Binder design notes: a three-helix minibinder against the CBS protein YhcV

The target is the CBS domain-containing protein YhcV from Nitrospira, and the sequence used may be one domain of it. The binder is a 93-residue minibinder.

Target sequence: MPHVKDVMTPQAEVVSPDATAEDAAVTMKALDIGVLPVCDEEGLVGILTDRDLVVRVLAERRDPKAVRVGEAMTPNIVYCFEDDDISRAAQLLADHQIRRLPVLSRERSLVGIVSLGDLAVHDESGRMTGEVLEDISQPSRPRRAA
Starting binder: DEFRRLREATDRLREVLRQIQNALYVRPAPDEELRRLIRRARRELRAFEEVFRRLLRAEGLSPEEQADLEEARFQLEAFRRAIAILERARAAR

Computed backbone of the complex, before any changes:
Amino acid sequence: MPHVKDVMTPQAEVVSPDATAEDAAVTMKALDIGVLPVCDEEGLVGILTDRDLVVRVLAERRDPKAVRVGEAMTPNIVYCFEDDDISRAAQLLADHQIRRLPVLSRERSLVGIVSLGDLAVHDESGRMTGEVLEDISQPSRPRRAA
Amino acid sequence: DEFRRLREATDRLREVLRQIQNALYVRPAPDEELRRLIRRARRELRAFEEVFRRLLRAEGLSPEEQADLEEARFQLEAFRRAIAILERARAAR
């Protein structure tokens, strides 16, 4: 069974909790990504998505220059460890209805991000990733992972 | 062609921006390395700007090409702002 570190993207795109929501949106646009792990000097403290910016900032008519990433992010993060089996990562994606998962070292440092697509490359039958995609496509899934 | 050059400049600039973010937040690097990476990002931004400027002067662009150029305009603004964000973050540490 491959480990998460064998399939993940080892250079994670990140943002500071002290950055503004506008700066995070600019970073997402510049890098063509919809998810940013939020890190401070101690490590991973949350995750911010483009959906969070739409729902928690834009929809609430908040000023994106004033709202901090730390306010808009999900601080109760879902993650896996780099030495977990890819099946564990797949289960976490399904359970929390998310498409990307921050990956930590055992020292709790951010070391990468694993996606459903990363898992699919190493899923010979397509059954594991097919089941995840079906679960997260359900109309009634939560607004965000907790 | 010029749109291919724009895509290539985009890819190079995104790669440098990712390296700077990694050097700030994931595997912190010495300030000298961050400054070198930011200088490289600025060089790649200038390369993008040169291609973009030539496309702005072009005539006879198809509707699809005009849409691509409008997207490039948004991308240019995002790149300028992203470099400024990363420079501020470097300076603050």

Every structure here is a computed model, and every outcome is a prediction scored from those modelled interfaces, not a measurement.

The site on the target combines a helical stretch (Glu22, Asp23, Val26, Thr27, Lys29, Ala30, Leu31) with loop residues 9 to 16, Asp32, Asp40, Glu41 and Leu110, and the strand residues Cys39 and Val111. It is partly greasy and partly acidic. The starting binder meets it with helices 1 and 3. On helix 1, Arg14 hydrogen-bonds to the backbone of target Ala30 and rests on target Leu31, Leu17 also contacts Leu31, Arg18 pairs with target Glu13, Gln21 hydrogen-bonds to the backbone of target Val14, and Tyr25 and Val26 contact Val14. On helix 3, Glu71 pairs with target Lys29, Gln75 hydrogen-bonds to the backbone of Ala30, Ala78 and Phe79 lie against Ala30, Arg81 pairs with target Glu22, Ile85 sits on target Asp23 and Val26, and Arg88 pairs with Asp23.

Each mutant below is built on the working design, meaning the best one so far, and is compared with it.

1. The first mutant is Arg18Asn + Arg88Met, with one mutation on helix 1 and one on helix 3. It is far inferior by the score, and the starting binder remains the working design. In that binder, Arg18 forms a salt bridge with target Glu13 and Arg88 forms one with target Asp23. Asn and Met carry no charge, so both pairings become impossible, which may be why the model no longer settles on a reliable interface. The two losses cannot be told apart here.

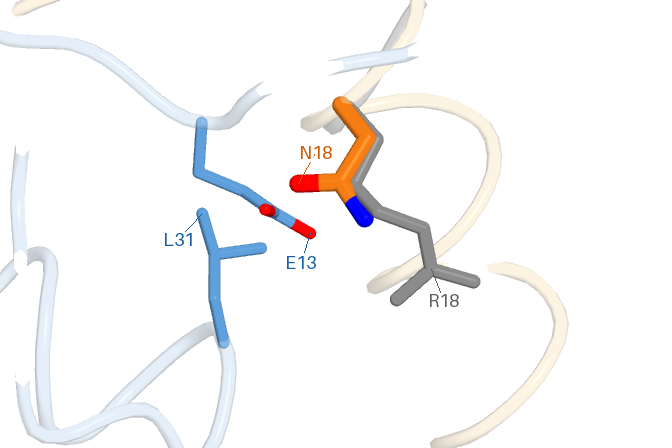
Arg18Asn laid onto the earlier design's pose, with the old side chain gray, the new one orange and target Glu13 and Leu31 blue. Throughout, dashed lines are the polar contacts of just the one model drawn; the text counts only contacts that most of the models share.

2. Pro28Arg changes the loop that follows helix 1. The mutant is superior by the score and becomes the working design. Pro28 has no steady contact with the target, while Arg28 comes lightly up against target Glu41. A positive side chain near an acidic residue is a plausible source of the gain, although the contact modelled at this stage is slight.

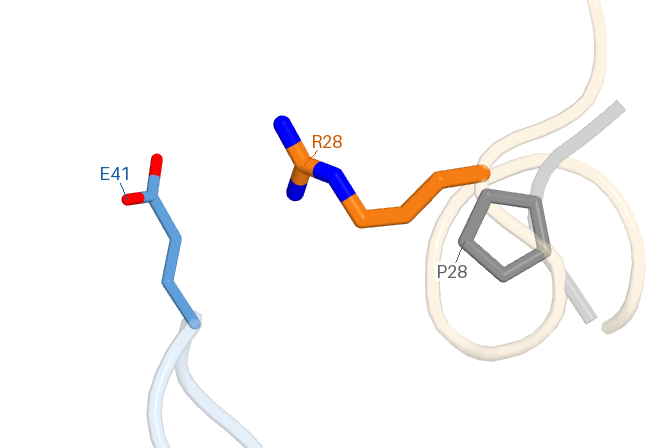
Pro28Arg in the loop after helix 1, with target Glu41.

3. Phe79Trp + Arg81Gln puts two mutations on helix 3. By the score this mutant is far inferior, so the working design stays as it is. Trp79 keeps the contact with target Ala30 and adds a hydrogen bond to its backbone. Gln81 still touches target Val26 but loses the salt bridge to target Glu22. Elsewhere Arg14 gains a salt bridge with target Asp32, and Gln75 a hydrogen bond to the backbone of Lys29. The lost charge pair is the one clear deficit, yet the larger Trp could also be at fault.

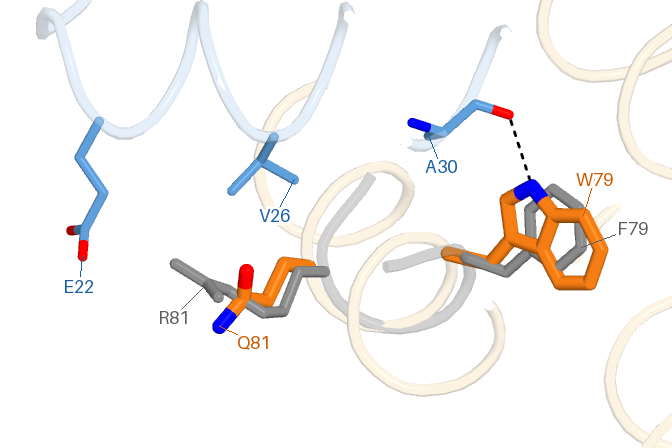
Phe79Trp and Arg81Gln on helix 3, with target Glu22, Val26 and Ala30.

4. Val26Thr + Ile85Ala trims one greasy side chain on each of the two contacting helices. The result is inferior by the score, and the mutant is not kept. Val26 loses its contact with target Val14, and Thr26 only grazes target Ala12 and Ser109. Ala85 still meets target Asp23 but no longer reaches target Val26. Less nonpolar contact is a likely reason, with the two mutations sharing the blame.

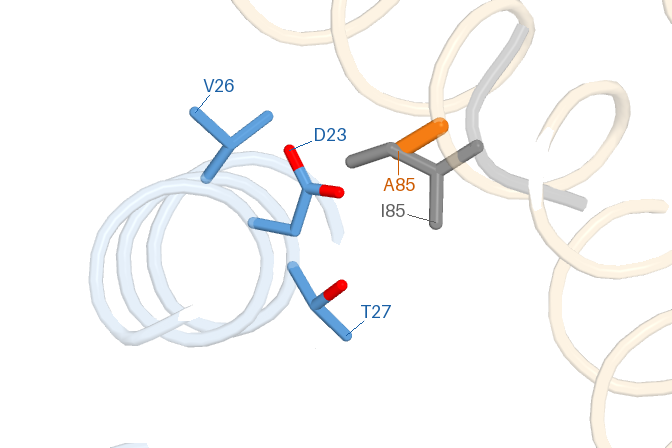
Ile85Ala on helix 3, with target Asp23, Val26 and Thr27.

5. In Gln21His + Arg81Ile, helix 1 and helix 3 are each altered once. The mutant scores far inferior and is dropped. Gln21 had hydrogen-bonded to the backbone of target Val14, and Arg81 had paired with target Glu22 while lying against Val26. Ile cannot form a salt bridge, which probably hurts. With no dependable modelled interface, the part played by His21 stays unknown.

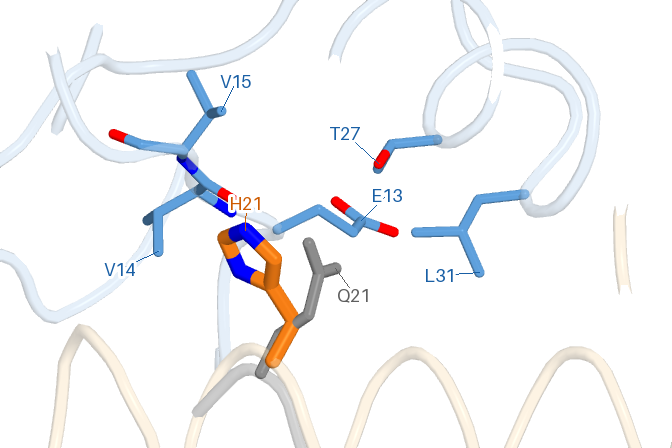
Gln21His laid onto the earlier design's pose, with target Glu13, Val14, Val15, Thr27 and Leu31.

6. Phe79Leu + Arg88Tyr again changes helix 3 twice, and again the mutant is far inferior by the score; the working design is unchanged. Phe79 contacts target Ala30, and Arg88 pairs with target Asp23. Leu79 is still nonpolar, whereas Tyr88 gives up the positive charge facing Asp23, so the second mutation is the easier one to suspect. No trustworthy pose emerges to confirm it.

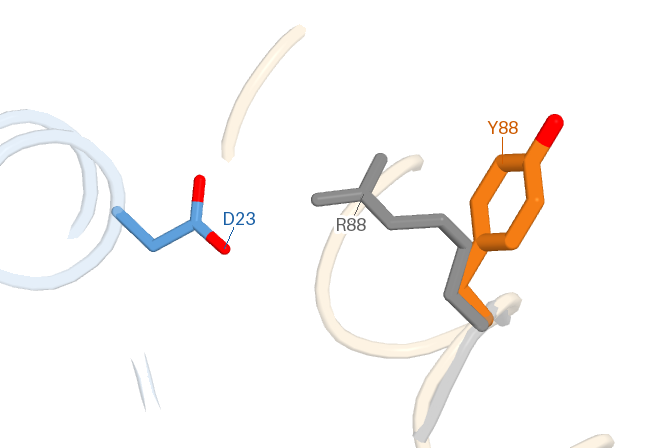
Arg88Tyr laid onto the earlier design's pose, with target Asp23.

7. Ala78Arg + Arg81Ala moves a positive charge along helix 3. This mutant is far inferior by the score and is not carried forward. Ala78 is a small residue lying against target Lys29 and Ala30, and Arg81 is the partner of target Glu22. The change places a bulky positive group beside Lys29 and removes one from Glu22, and both effects look unfavorable. The model finds no convincing interface, so their shares cannot be separated.

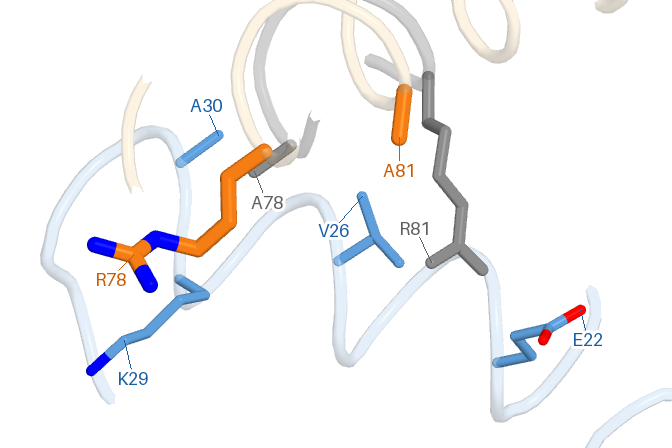
Ala78Arg and Arg81Ala on helix 3, with target Glu22, Val26, Lys29 and Ala30.

8. Ala82Leu is a single mutation on helix 3, and it proves superior by the score. The mutant becomes the working design, now with Arg28 and Leu82. Ala82 only grazes target Val26 and Ala30, while Leu82 makes fuller contact with target Thr27, Ala30 and Leu31. The likely reason is simple: a larger nonpolar side chain covers more of a largely nonpolar patch.

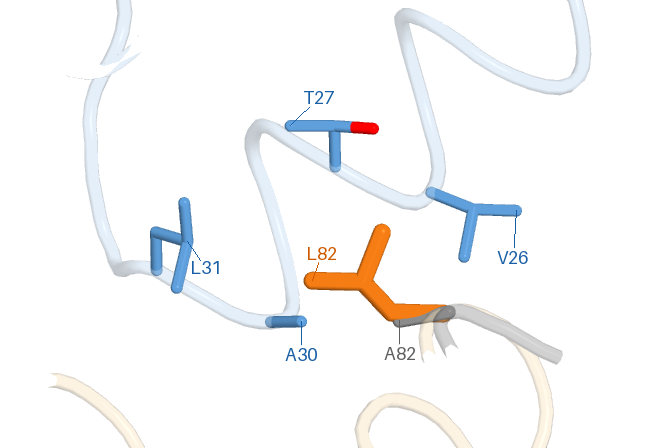
Ala82Leu on helix 3, with target Val26, Thr27, Ala30 and Leu31.

9. Asn22Phe + Phe74Glu adds an aromatic residue to helix 1 and removes one from helix 3. The mutant is superior by the score and replaces the working design. Asn22 touches target Ala12 only lightly, whereas Phe22 contacts target Gln11, Ala12, Leu110 and Val111. Residue 74 lies lightly against target Lys29 before and after. The new nonpolar contacts of Phe22 probably help, but Glu74 offers a negative charge near Lys29, and neither mutation is tested alone.

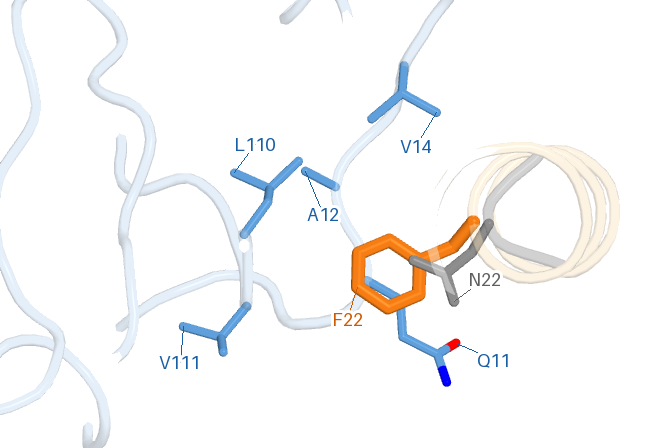
Asn22Phe on helix 1, with target Gln11, Ala12, Val14, Leu110 and Val111.

10. Gln19Lys, on helix 1, comes out level by the score, and the working design keeps Gln19. Either side chain only brushes target Gln11. With so little contact to change, a near-neutral outcome is unsurprising.

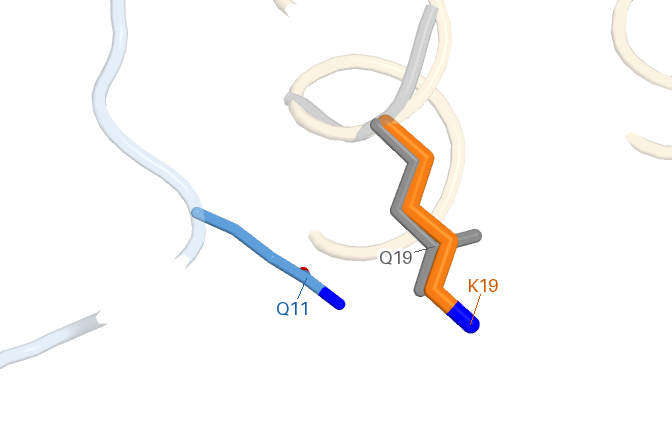
Gln19Lys on helix 1, with target Gln11.

11. Leu17Asp + Ile85Tyr alters a nonpolar contact on each helix. It is far inferior by the score, leaving the working design in place. Leu17 rests on target Leu31, and Ile85 on target Asp23 and Val26. An acidic Asp17 is a poor match for a leucine, which may explain much of the loss. Tyr85 may contribute too, but the model gives no firm pose from which to judge it.

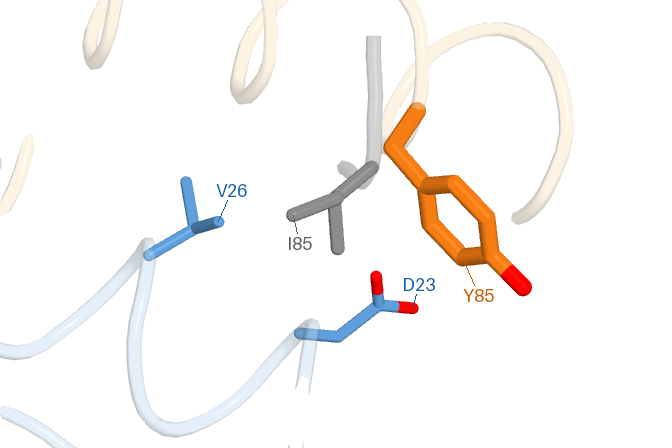
Ile85Tyr laid onto the earlier design's pose, with target Asp23 and Val26.

12. Phe22Gln + Arg28Pro changes helix 1 and the loop after it. The mutant is inferior by the score and is set aside. Gln22 hydrogen-bonds to the backbone of target Ala12 and still contacts that residue, but contact with Gln11, Leu110 and Val111 disappears. In the working design Arg28 hydrogen-bonds to the backbone of target Asp40 and lies against Glu41; Pro28 does neither steadily. Arg27 gains a hydrogen bond to target Ser109, which does not make up the difference. The cost is shared between the two positions.

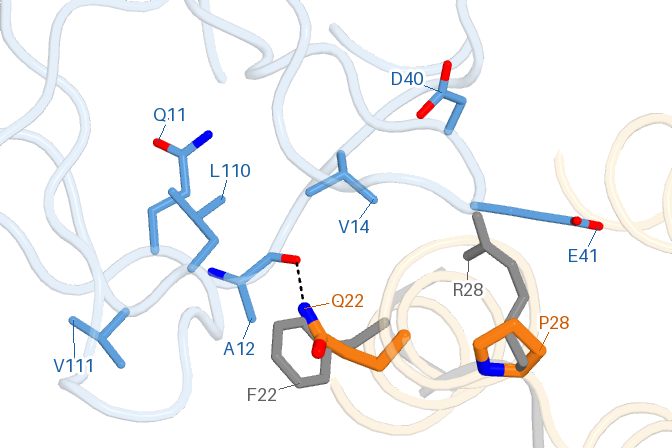
Phe22Gln and Arg28Pro, with target Gln11, Ala12, Val14, Asp40, Glu41, Leu110 and Val111.

13. Arg14Ala is a lone mutation on helix 1, and by the score the mutant is far inferior. The working design retains Arg14, which hydrogen-bonds to the backbone of target Ala30 and lies over target Leu31. Ala is too short and nonpolar to replace that hydrogen bond, a probable reason for the failure. Since nothing else changes, the predicted loss belongs to this position.

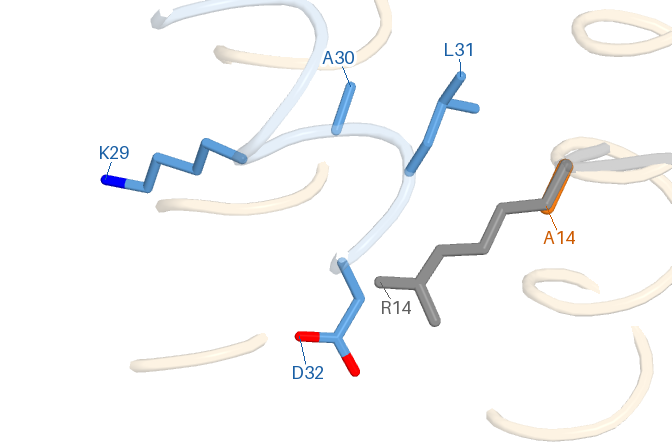
Arg14Ala laid onto the earlier design's pose, with target Lys29, Ala30, Leu31 and Asp32.

14. Gln21Ser, also on helix 1, is on a par with the working design by the score and is not adopted. Ser21 keeps the hydrogen bond to the backbone of target Val14 but loses the side-chain packing there. Phe22 also loses its contact with target Val111. The retained hydrogen bond may offset these small losses.

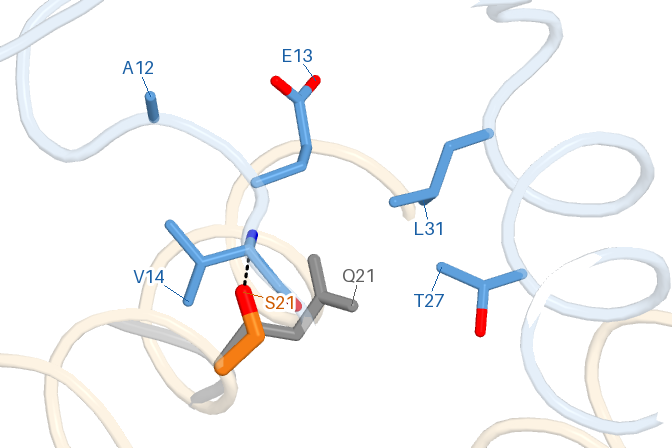
Gln21Ser on helix 1, with target Ala12, Glu13, Val14, Thr27 and Leu31.

15. Phe22Gln + Leu82Ala shrinks the nonpolar surface on both helices. The mutant is far inferior by the score, and the working design stands. Gln22 keeps only target Ala12, through contact and a backbone-directed hydrogen bond. Ala82 returns to grazing Val26 and Ala30, without the fuller contact with Thr27, Ala30 and Leu31. Val26 of the binder also comes away from target Val14. Loss of nonpolar contact at both sites fits the outcome, though the pair does not divide it.

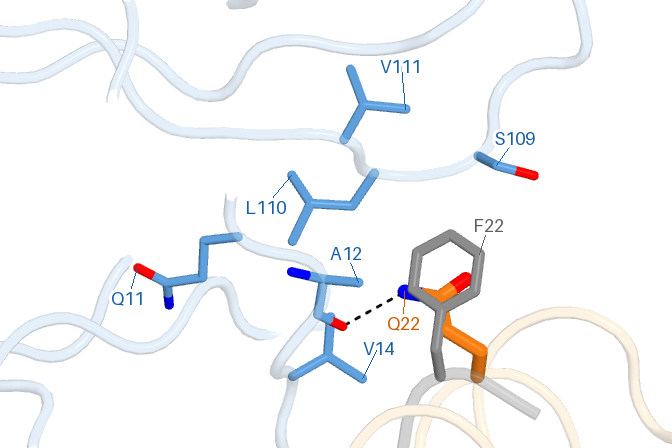
Phe22Gln on helix 1, with target Gln11, Ala12, Val14, Ser109, Leu110 and Val111.

16. With Gln21Leu the score shows no real difference, so Gln21 stays in the working design. Leu21 cannot make the side-chain hydrogen bond to the backbone of target Val14, and it only lightly touches Val14, Thr27 and Leu31. Phe22 also loses contact with target Leu110. These losses would suggest a worse mutant, and the contacts do not explain why the score holds.

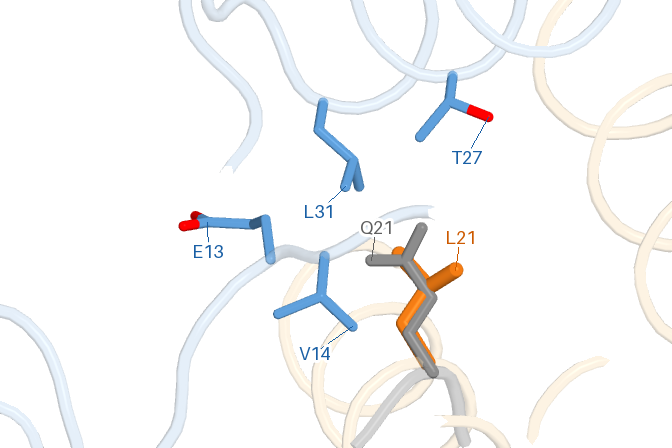
Gln21Leu on helix 1, with target Glu13, Val14, Thr27 and Leu31.

17. Leu82Trp enlarges the side chain at a central position of helix 3. It is far inferior by the score, and Leu82 is retained. Trp82 still contacts target Thr27, Ala30 and Leu31 and even adds a hydrogen bond to Thr27, while Gln21 gains contact with Glu13. On the other side, Leu17 loses target Leu31 and Phe22 loses target Val111. The larger Trp may disturb these neighboring contacts.

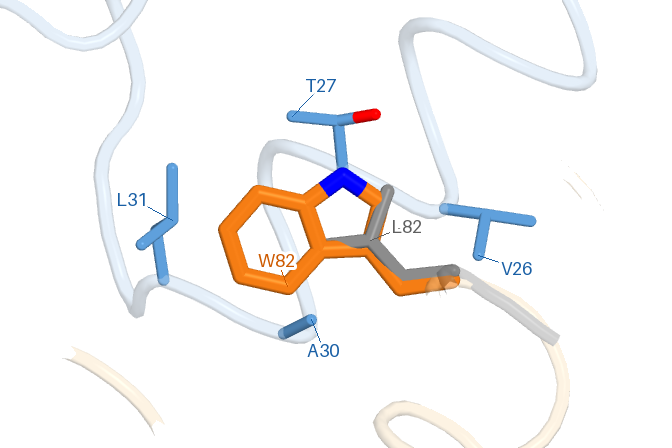
Leu82Trp on helix 3, with target Val26, Thr27, Ala30 and Leu31.

18. Arg18His, a single mutation on helix 1, is inferior by the score, and the working design keeps Arg18. That Arg forms a salt bridge with target Glu13, hydrogen-bonds to the backbone of target Pro10 and Gln11, and lies against Gln11, Ala12 and Glu13. His18 keeps only Glu13, through a hydrogen bond and packing. Contacts from Gln21 to Val14 and from Phe22 to Leu110 and Val111 also go. The shorter His probably cannot serve as many partners.

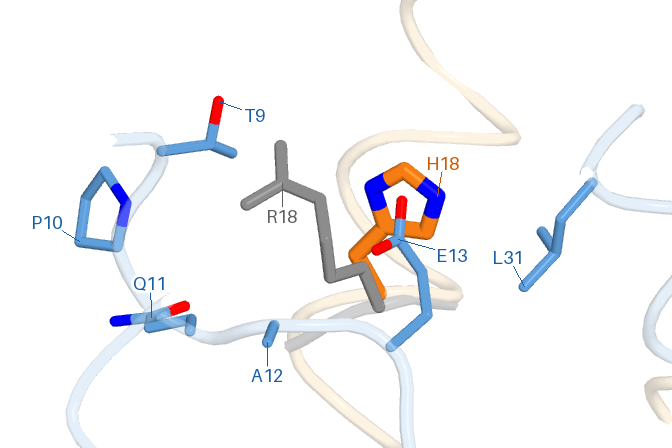
Arg18His on helix 1, with target Thr9, Pro10, Gln11, Ala12, Glu13 and Leu31.

19. Arg18Asn + Arg28Asn removes two positive charges, one from helix 1 and one from the loop. The mutant is far inferior by the score and is rejected. Asn18 keeps a hydrogen bond to the backbone of target Gln11 but loses the salt bridge with Glu13, and Asn28 has no steady contact where Arg28 had reached Asp40 and Glu41. Losing positive charge beside acidic residues is a reasonable explanation for the pair.

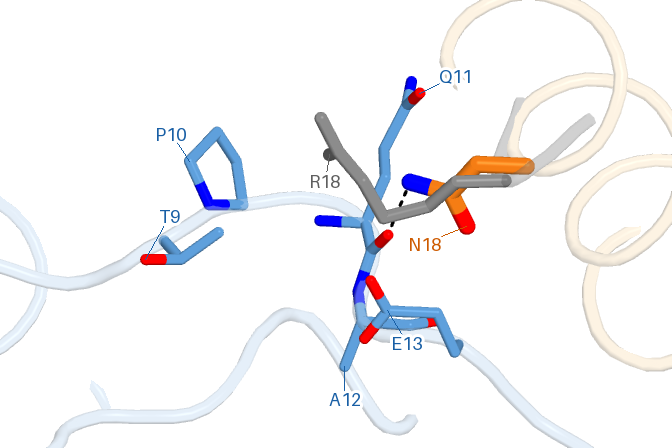
Arg18Asn on helix 1, with target Thr9, Pro10, Gln11, Ala12 and Glu13.

The best design overall is therefore the mutant from paragraph 9. It differs from the starting binder by Asn22Phe + Pro28Arg + Phe74Glu + Ala82Leu and is far superior to it by the score.

Final binder: DEFRRLREATDRLREVLRQIQFALYVRRAPDEELRRLIRRARRELRAFEEVFRRLLRAEGLSPEEQADLEEAREQLEAFRRLIAILERARAAR

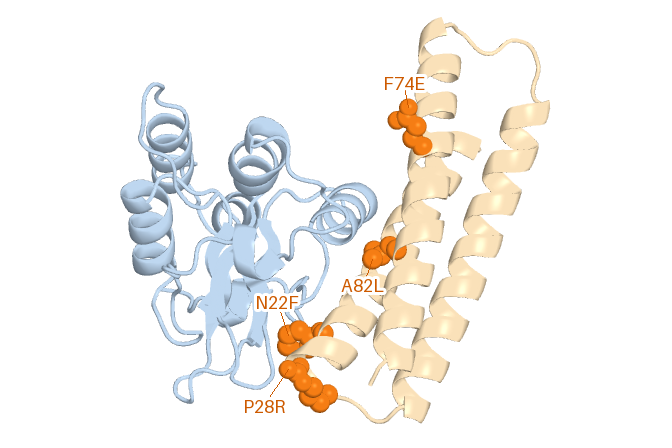
The whole final complex, with the target pale blue, the binder pale orange and the side chains that differ from the start as orange spheres.

What this target wants from a binder

The predictions favor positive side chains facing the target's acidic residues. Arg14 is the clearest requirement on helix 1, since Ala alone there is very costly, although its modelled partners are the Ala30 backbone and Leu31 rather than an acid. Arg18, beside Glu13, is better than His, and both mutants with Asn18 fail badly, each with a second mutation. Arg28 improves on Pro near Glu41. Arg81 and Arg88, facing Glu22 and Asp23, look worth keeping, but they are only ever replaced alongside another residue.

Between these charges, the predictions favor nonpolar side chains of the right size. At position 82, Leu beats both the smaller Ala and the larger Trp. Phe22 appears valuable against Ala12, Leu110 and Val111, though it is never tested alone. Leu17, Val26, Ala78, Phe79 and Ile85 are best left in place, with the same caution about paired mutations. Positions 19 and 21 are more forgiving: Lys19, Ser21 and Leu21 change little.

The things to avoid are losing positive charge near Glu13, Glu22, Asp23 or Glu41, trimming the nonpolar contacts, and assuming that a bigger side chain or an extra hydrogen bond is always better. Trp82 gains a hydrogen bond and is still predicted to be much worse.